A nanobody against Desulfatibacillum L-dopachrome isomerase

The target is L-dopachrome isomerase from Desulfatibacillum: MPLIKIETNQAISEPARQGVMEKASAFVANLFGKTEQYVMVTLEPGKDMMFGATTGPTAQVTIKKIGLDAEKCSEYAKAVCDFLQQELDVPPDRVFAAFEDVNPKQLGWNGKTFG

The starting binder is a nanobody (VHH): QVQLQESGGGTVQPGGSLKLSCSAAPETFKRLHTVGWFRQAPGQEREFVAGISLVLDKTYYADSVKGRFTISRDNAMNAVYLQMNSVKAEDTAVYYCAAELRNPRGLRPEDFDYWGQGTQVTVSS

Folding the sequences together gives this model.
């Protein structure tokens, strides 16, 4: 049940946005060894963003997941940086990736929680 | 697999125009990040001609074709085009469509994983 939100100042052409979301969904599913059934992708291109007092290409990625292994987050952050460079031409040193372990009793779906 | 199909090659007089097409199946085309055109004259290495990032909506041109060639996309036809205007004898080559599913590291032939079979362009009087 991973949720990934990608915020970037990079523009994404309108016809390509669905393809980028599909690649992000597959990426997250593969990263955590899950199917895409409960993967949610939010893609926010073209944002006004500054990092390091400059406006060059940058991105913030937030990943929420039940049972997130904090000891693997360095590995996950590397994979996120590779994905953003490969898809959106954002350099790794201008990416923040934030990981949130979610209590299943506090994540709702279909009128119920997972816990 | 990515399957690319080129068309539009042929013979053209110097100063004339020709339009090349590179297409793929719809499910394939929506996954492409960057499409490039390369060319190879006899006895020469493949060289970059023009490229377009379908994700970032950016175009790239070799200095030798700037102002004469235009790369464009047609999402309805799942195709990328190379419009060749004001052609010269030195433009004679086999033209290859190449594609990558990711942002390529550069615009060299080794930076692209998927290739069409090529289409001949001949500029002759």
């Amino acid at each position: 049940m991973p949720l990934i939100k990608i915020e970037t100042n990079q523009a994404i052409s309108e016809p390509a946005r669905q393809g980028v979301m599909e690649k992000a969904s597959a990426f997250v599913a593969n990263l955590f060894g899950k199917t895409e059934q409960y993967v949610m992708v939010t893609l926010e291109p073209g944002k006004d963003m500054m990092f390091g007092a400059t406006t060059g290409p940058t991105a913030q990625v937030t990943i929420k997941k039940i049972g997130l292994d904090a000891e693997k987050c360095s590995e996950y952050a590397k994979a996120v940086c590779d994905f953003l460079q490969q898809e959106l031409d954002v350099p790794p040193d201008r990416v923040f990736a934030a990981f949130e372990d979610v209590n299943p009793k506090q994540l709702g779906w279909n009128g119920k929680t997972f816990g | 697999q990515v399957q690319l199909q080129e068309s539009g090659g042929g013979t053209v007089q110097p100063g004339g125009s020709l339009k090349l097409s590179c297409s793929a199946a719809p499910e394939t085309f929506k996954r492409l990040h960057t499409v490039g055109w390369f060319r190879q004259a006899p006895g020469q290495e493949r060289e970059f001609v023009a490229g377009i990032s379908l994700v970032l909506d950016k175009t790239y041109y070799a200095d030798s074709v700037k102002g004469r060639f235009t790369i464009s996309r047609d999402n309805a036809m799942n195709a990328v085009y190379l419009q060749m205007n004001s052609v010269k004898a030195e433009d004679t080559a086999v033209y290859y469509c190449a594609a990558e599913l990711r942002n390529p590291r550069g615009l060299r032939p080794e930076d692209f994983d998927y290739w069409g079979q090529g289409t001949q362009v001949t500029v002759s009087s």

The site is largely helical and joins two stretches of the target. Gln10 to Lys23 includes small residues and the charged pair Glu22 and Lys23, while Gln85 to Asp89 sets Leu88 among polar and acidic neighbours. Numbering is sequential along each chain and follows no antibody scheme. All structures here are computed, so every effect on binding is a prediction rather than a measurement. Each trial alters the working design, the best so far, which at first is the starting nanobody.

Trial 1 combines L54F in CDR2 with R102L in CDR3 and is expected to hurt. Neither this variant nor the starting nanobody can be placed reliably on the target, so contacts offer no explanation. Both swaps are dropped.

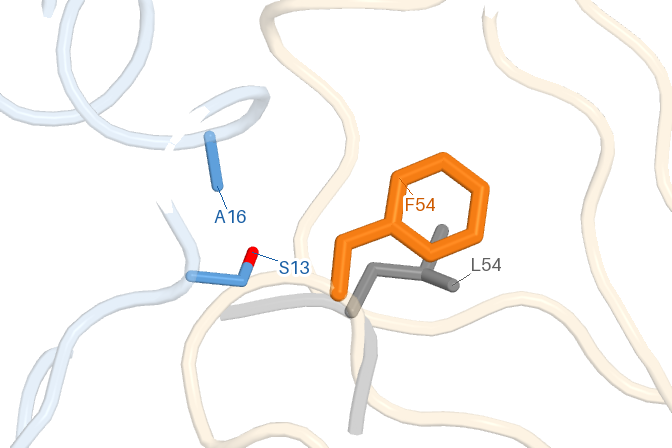
L54F near target Ser13 and Ala16, with the old side chain gray, the new one orange and target residues blue. These views use one predicted model apiece and draw its polar contacts as dashes; the text goes by what most predictions agree on, which may be fewer bonds.

Trial 2 makes the CDR1 swap R31L, which is predicted to boost binding. The nanobody now takes a defined position, with Leu31 lying against target Gly19 and Lys23 and its backbone hydrogen-bonded to that lysine. Leucine plausibly suits the surface left open by glycine and the lysine's hydrocarbon stem. R31L enters the working design.

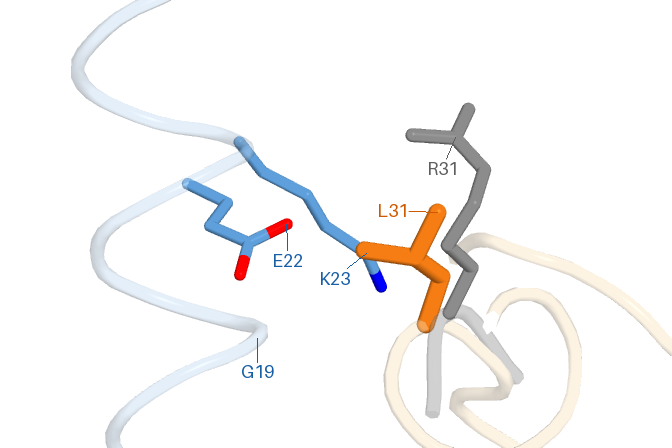
R31L beside target Gly19, Glu22 and Lys23.

In trial 3, L31V comes with N103T in CDR3, and the modelled interaction gets much weaker. Previously Leu31 covered target Gly19 and Lys23, and Asn103 shared a backbone hydrogen bond with target Gln86; now the placement is uncertain. Both replacements branch close to the main chain and may distort their loops, though neither is tested alone. They are discarded.

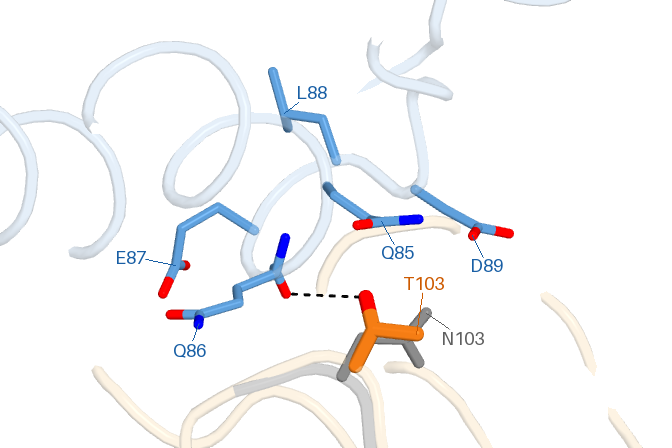
N103T beside the target stretch from Gln85 to Asp89.

Trial 4 pairs V55L and K58N in CDR2 and is predicted to diminish binding sharply. In the working design, which stands, Val55 touches target Val20 and bonds backbone to backbone with target Ser13, while Lys58 grazes target Asp89. The variant has no dependable placement. Crowding by leucine or the loss of a positive charge near the aspartate could be responsible.

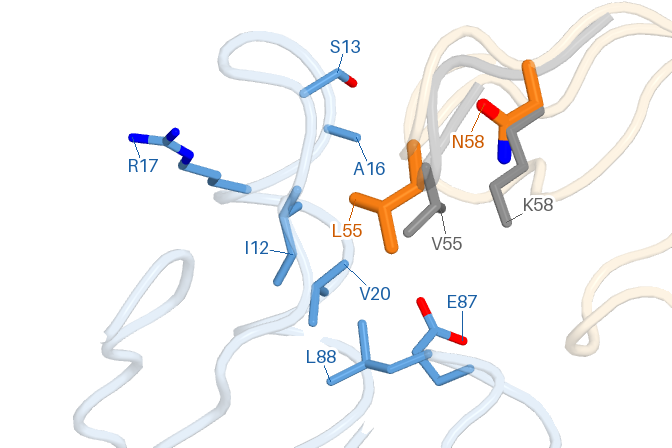
V55L and K58N overlaid on the earlier pose, near target Ser13, Val20 and Leu88.

Trial 5, L32R in CDR1, is expected to hurt badly. Leu32 only brushes target Lys23, yet with arginine the binding position becomes unclear. A positive charge beside that lysine may be unwelcome, or leucine may support the loop's shape. Leu32 stays.

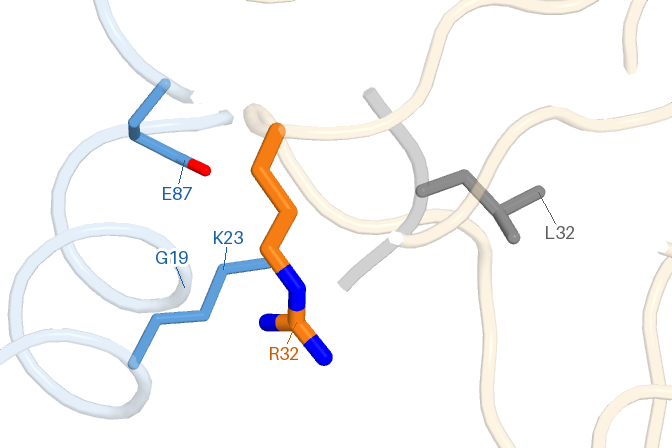
L32R overlaid on the earlier pose, near target Gly19, Lys23 and Glu87.

With H33R in CDR1, trial 6 makes the modelled interaction far weaker. His33 rests against target Glu87 and hydrogen-bonds to its backbone, whereas the arginine variant finds no clear seat. Although arginine could complement the acid, reaching that backbone probably calls for a more compact side chain. His33 is retained.

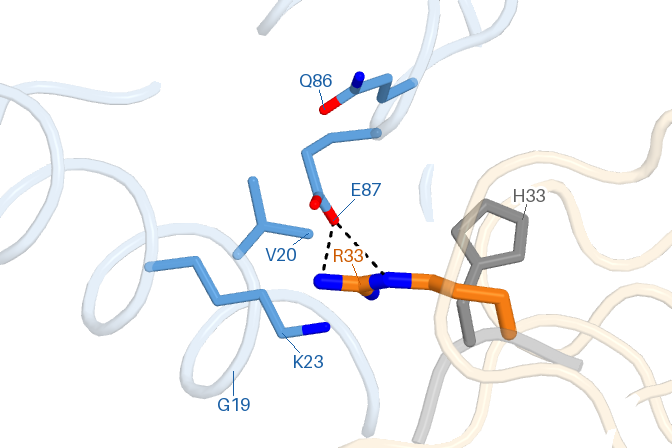
H33R among target Val20, Lys23, Gln86 and Glu87.

Trial 7 introduces L56F in CDR2 and is expected to help. Leucine contacted target Leu88 alone; phenylalanine reaches target Asp89 as well, and the binder's Val55 gains contact with target Ile12. The broad, flat ring seems to cover this patch more fully. The working design now carries R31L and L56F.

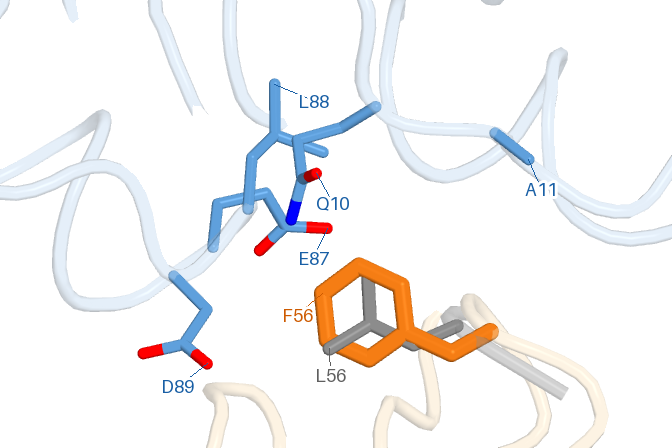
L56F near target Ala11, Leu88 and Asp89.

Trial 8 joins H33R to R102I, and predicted binding falls steeply. His33 had a hydrogen bond to target Glu87, and Arg102 both touched and hydrogen-bonded to target Gln86; the variant cannot be positioned with confidence. Isoleucine's side chain cannot form such a bond, but H33R was already damaging alone, so the cost of R102I is unknown. Neither is kept.

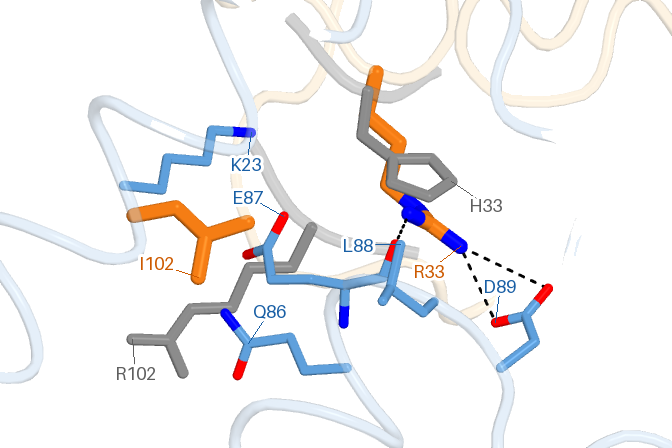
H33R and R102I with target Lys23, Gln86 and Glu87.

In trial 9, L31F and F56M together are predicted to diminish binding. Residue 31 keeps its backbone bond, but its side-chain contacts shift from target Gly19 and Glu22 to Glu22 and Lys23. Met56 still meets target Leu88 and Asp89, while Val55 loses target Ile12. Either a bulky ring at 31 or a flexible chain at 56 may fit less well, and the working design is unchanged.

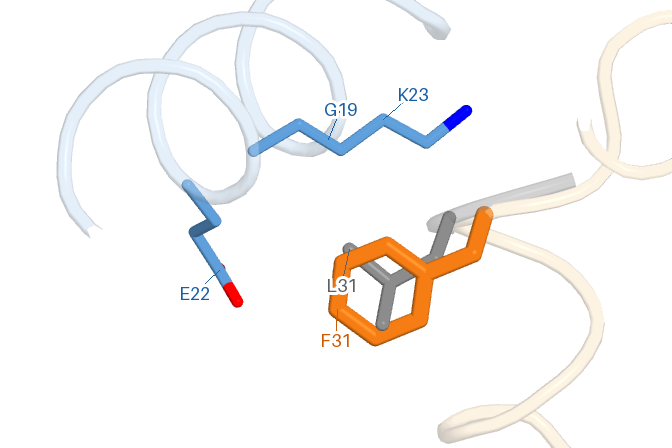
L31F beside target Gly19, Glu22 and Lys23.

Trial 10 makes the swap L54G, and the modelled interaction gets much weaker. Leu54 bonds to target Ser13 through its backbone, which glycine could also do, yet the variant lacks a reliable orientation. The leucine side chain may therefore serve to hold CDR2 in shape. It remains.

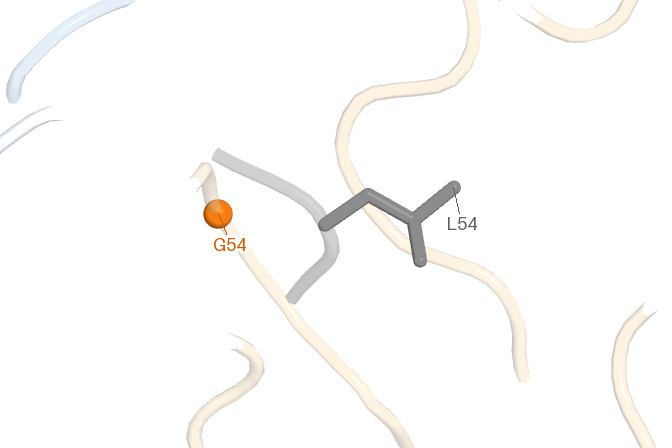
L54G overlaid on the earlier pose, with no target residue close enough to draw.

Trial 11 combines L32Y in CDR1 with L101A in CDR3 and is expected to hurt greatly. Tyr32 skims target Lys23 as leucine did, and Ala101 preserves the backbone hydrogen bond to the same lysine. These contacts do not explain the loss, and both leucines are retained.

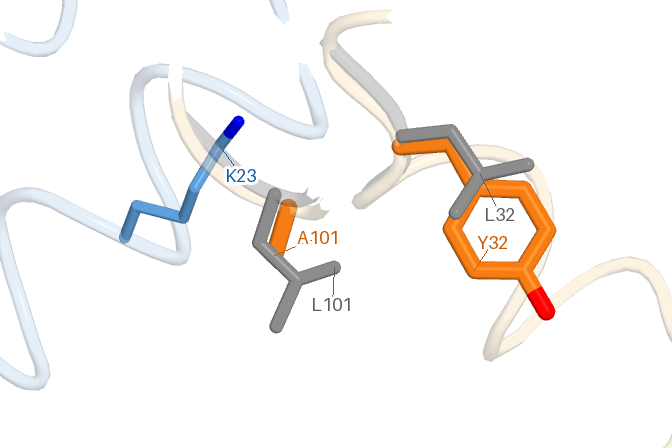
L101A and L32Y around target Lys23.

For trial 12, F56L accompanies R102N, and the modelled interaction weakens. Residue 56 gives up target Asp89 and Val55 gives up target Ile12, undoing the gains of trial 7. Asn102 still touches target Gln86 but lacks arginine's hydrogen bond. A new contact between Asn103 and that glutamine apparently fails to compensate, and the pair is dropped.

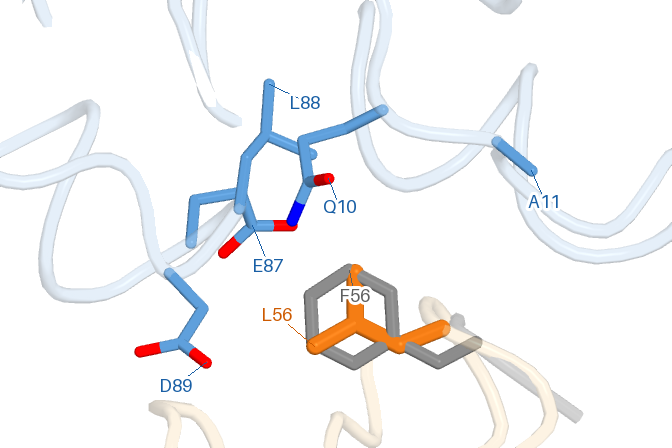
F56L near target Ala11, Leu88 and Asp89.

Trial 13, V55L with F56W, is predicted to diminish binding severely. Val55 had nestled against target Ile12 and Val20, and Phe56 against target Leu88 and Asp89; with both enlarged, no trustworthy arrangement emerges. Overfilling is a reasonable inference, especially as V55L also figured in trial 4, but neither swap is isolated. Both are set aside.

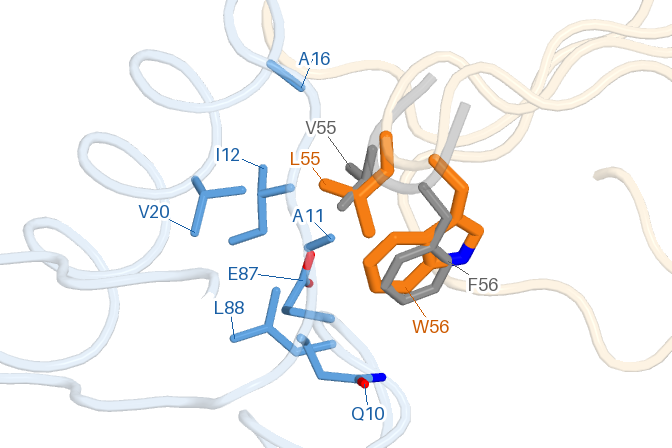
V55L and F56W among target Ile12, Val20 and Leu88.

Trial 14 changes CDR3 through L101F and N103L, and the modelled interaction gets stronger. The backbone bonds persist, from residue 101 to target Lys23 and from residue 103 to target Gln86, and Leu103 adds contact with target Asp89. Meanwhile Val55 loses touch with target Ile12 and Val20, so those contacts appear dispensable. The gain could reflect the added contact or a better supported loop. Both swaps join the working design.

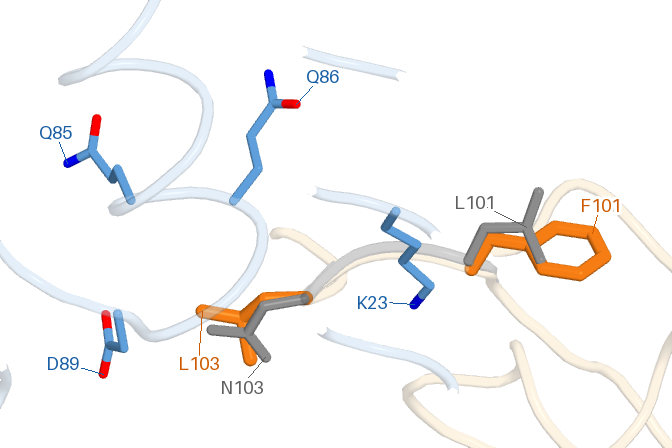
N103L and L101F with target Lys23, Gln86 and Asp89.

Trial 16 aside, the CDR2 pair L54T and V55F in trial 15 is expected to hurt a great deal. Leu54 and Val55 each bond through the backbone to target Ser13, but the variant has no well-defined position. A branched polar residue followed by a large ring may pull that backbone out of line. The working design keeps Leu54 and Val55.

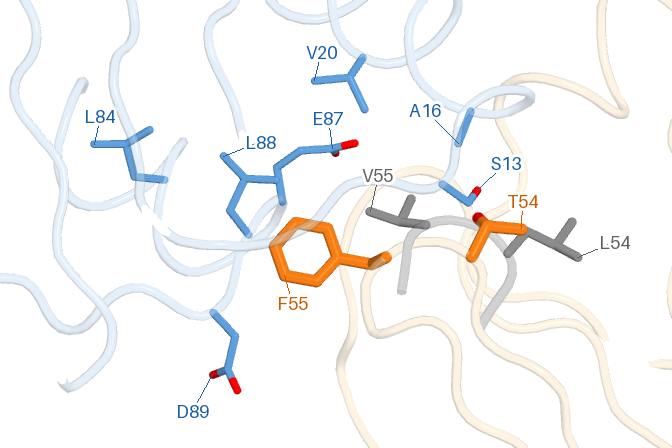
V55F and L54T overlaid on the earlier pose, near target Ser13, Val20 and Leu88.

Trial 16 brings K30R and L31R into CDR1 and is predicted to boost binding. Arg30 keeps the lysine's contact and salt bridge with target Glu22 and also reaches target Gln18. Arg31 trades leucine's nonpolar contacts with target Gly19 and Lys23 for its own salt bridge to Glu22, retaining the backbone bond to Lys23. Both swaps are kept. Since removing Arg31 was favourable in trial 2, its value may depend on the surrounding changes, or K30R may supply the gain.

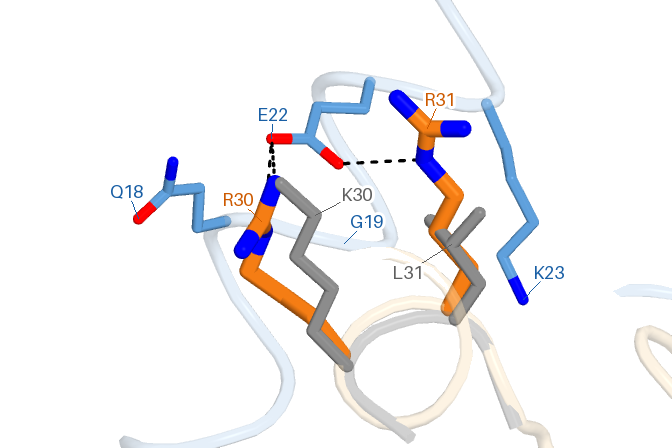
L31R and K30R beside target Gln18, Gly19, Glu22 and Lys23.

This design is the best overall, with predicted binding far stronger than at the start. Position 31 has returned to arginine, leaving K30R, L56F, L101F and N103L as the net changes.

Its sequence is: QVQLQESGGGTVQPGGSLKLSCSAAPETFRRLHTVGWFRQAPGQEREFVAGISLVFDKTYYADSVKGRFTISRDNAMNAVYLQMNSVKAEDTAVYYCAAEFRLPRGLRPEDFDYWGQGTQVTVSS

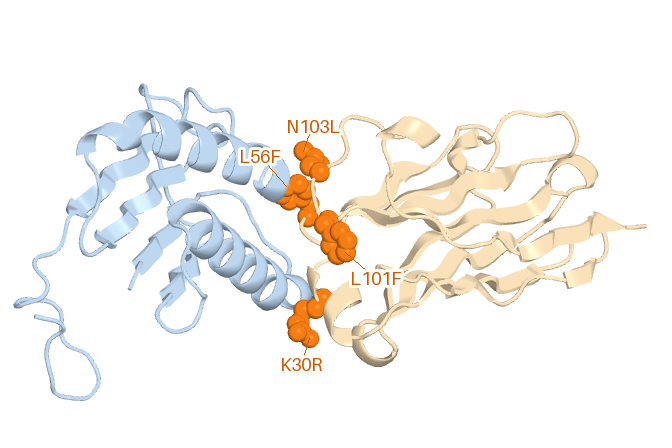
The whole final complex, with the target pale blue, the binder pale orange and side chains that differ from the start as orange spheres.

The predictions favour a binder that engages this site with all three loops. In CDR1 they favour arginines at 30 and 31 together, facing target Glu22, and histidine at 33 against target Glu87. In CDR2 they favour Leu54 and a compact Val55, whose backbones meet target Ser13, and phenylalanine at 56 over target Leu88 and Asp89. In CDR3 they favour hydrophobic Phe101 and Leu103 flanking Arg102, which hydrogen-bonds to target Gln86. Framework Arg73 and Asn75, never varied, lie against target Pro15, and Arg73 also bonds to target Ser13.

The clearest things to avoid, on these predictions, are arginine at binder positions 32 or 33 and glycine at 54. Larger residues at 55 and replacements for Arg102 also fare poorly, though only paired swaps test them. Even side chains with little direct contact, such as those of Leu32 and Leu54, are predicted to matter.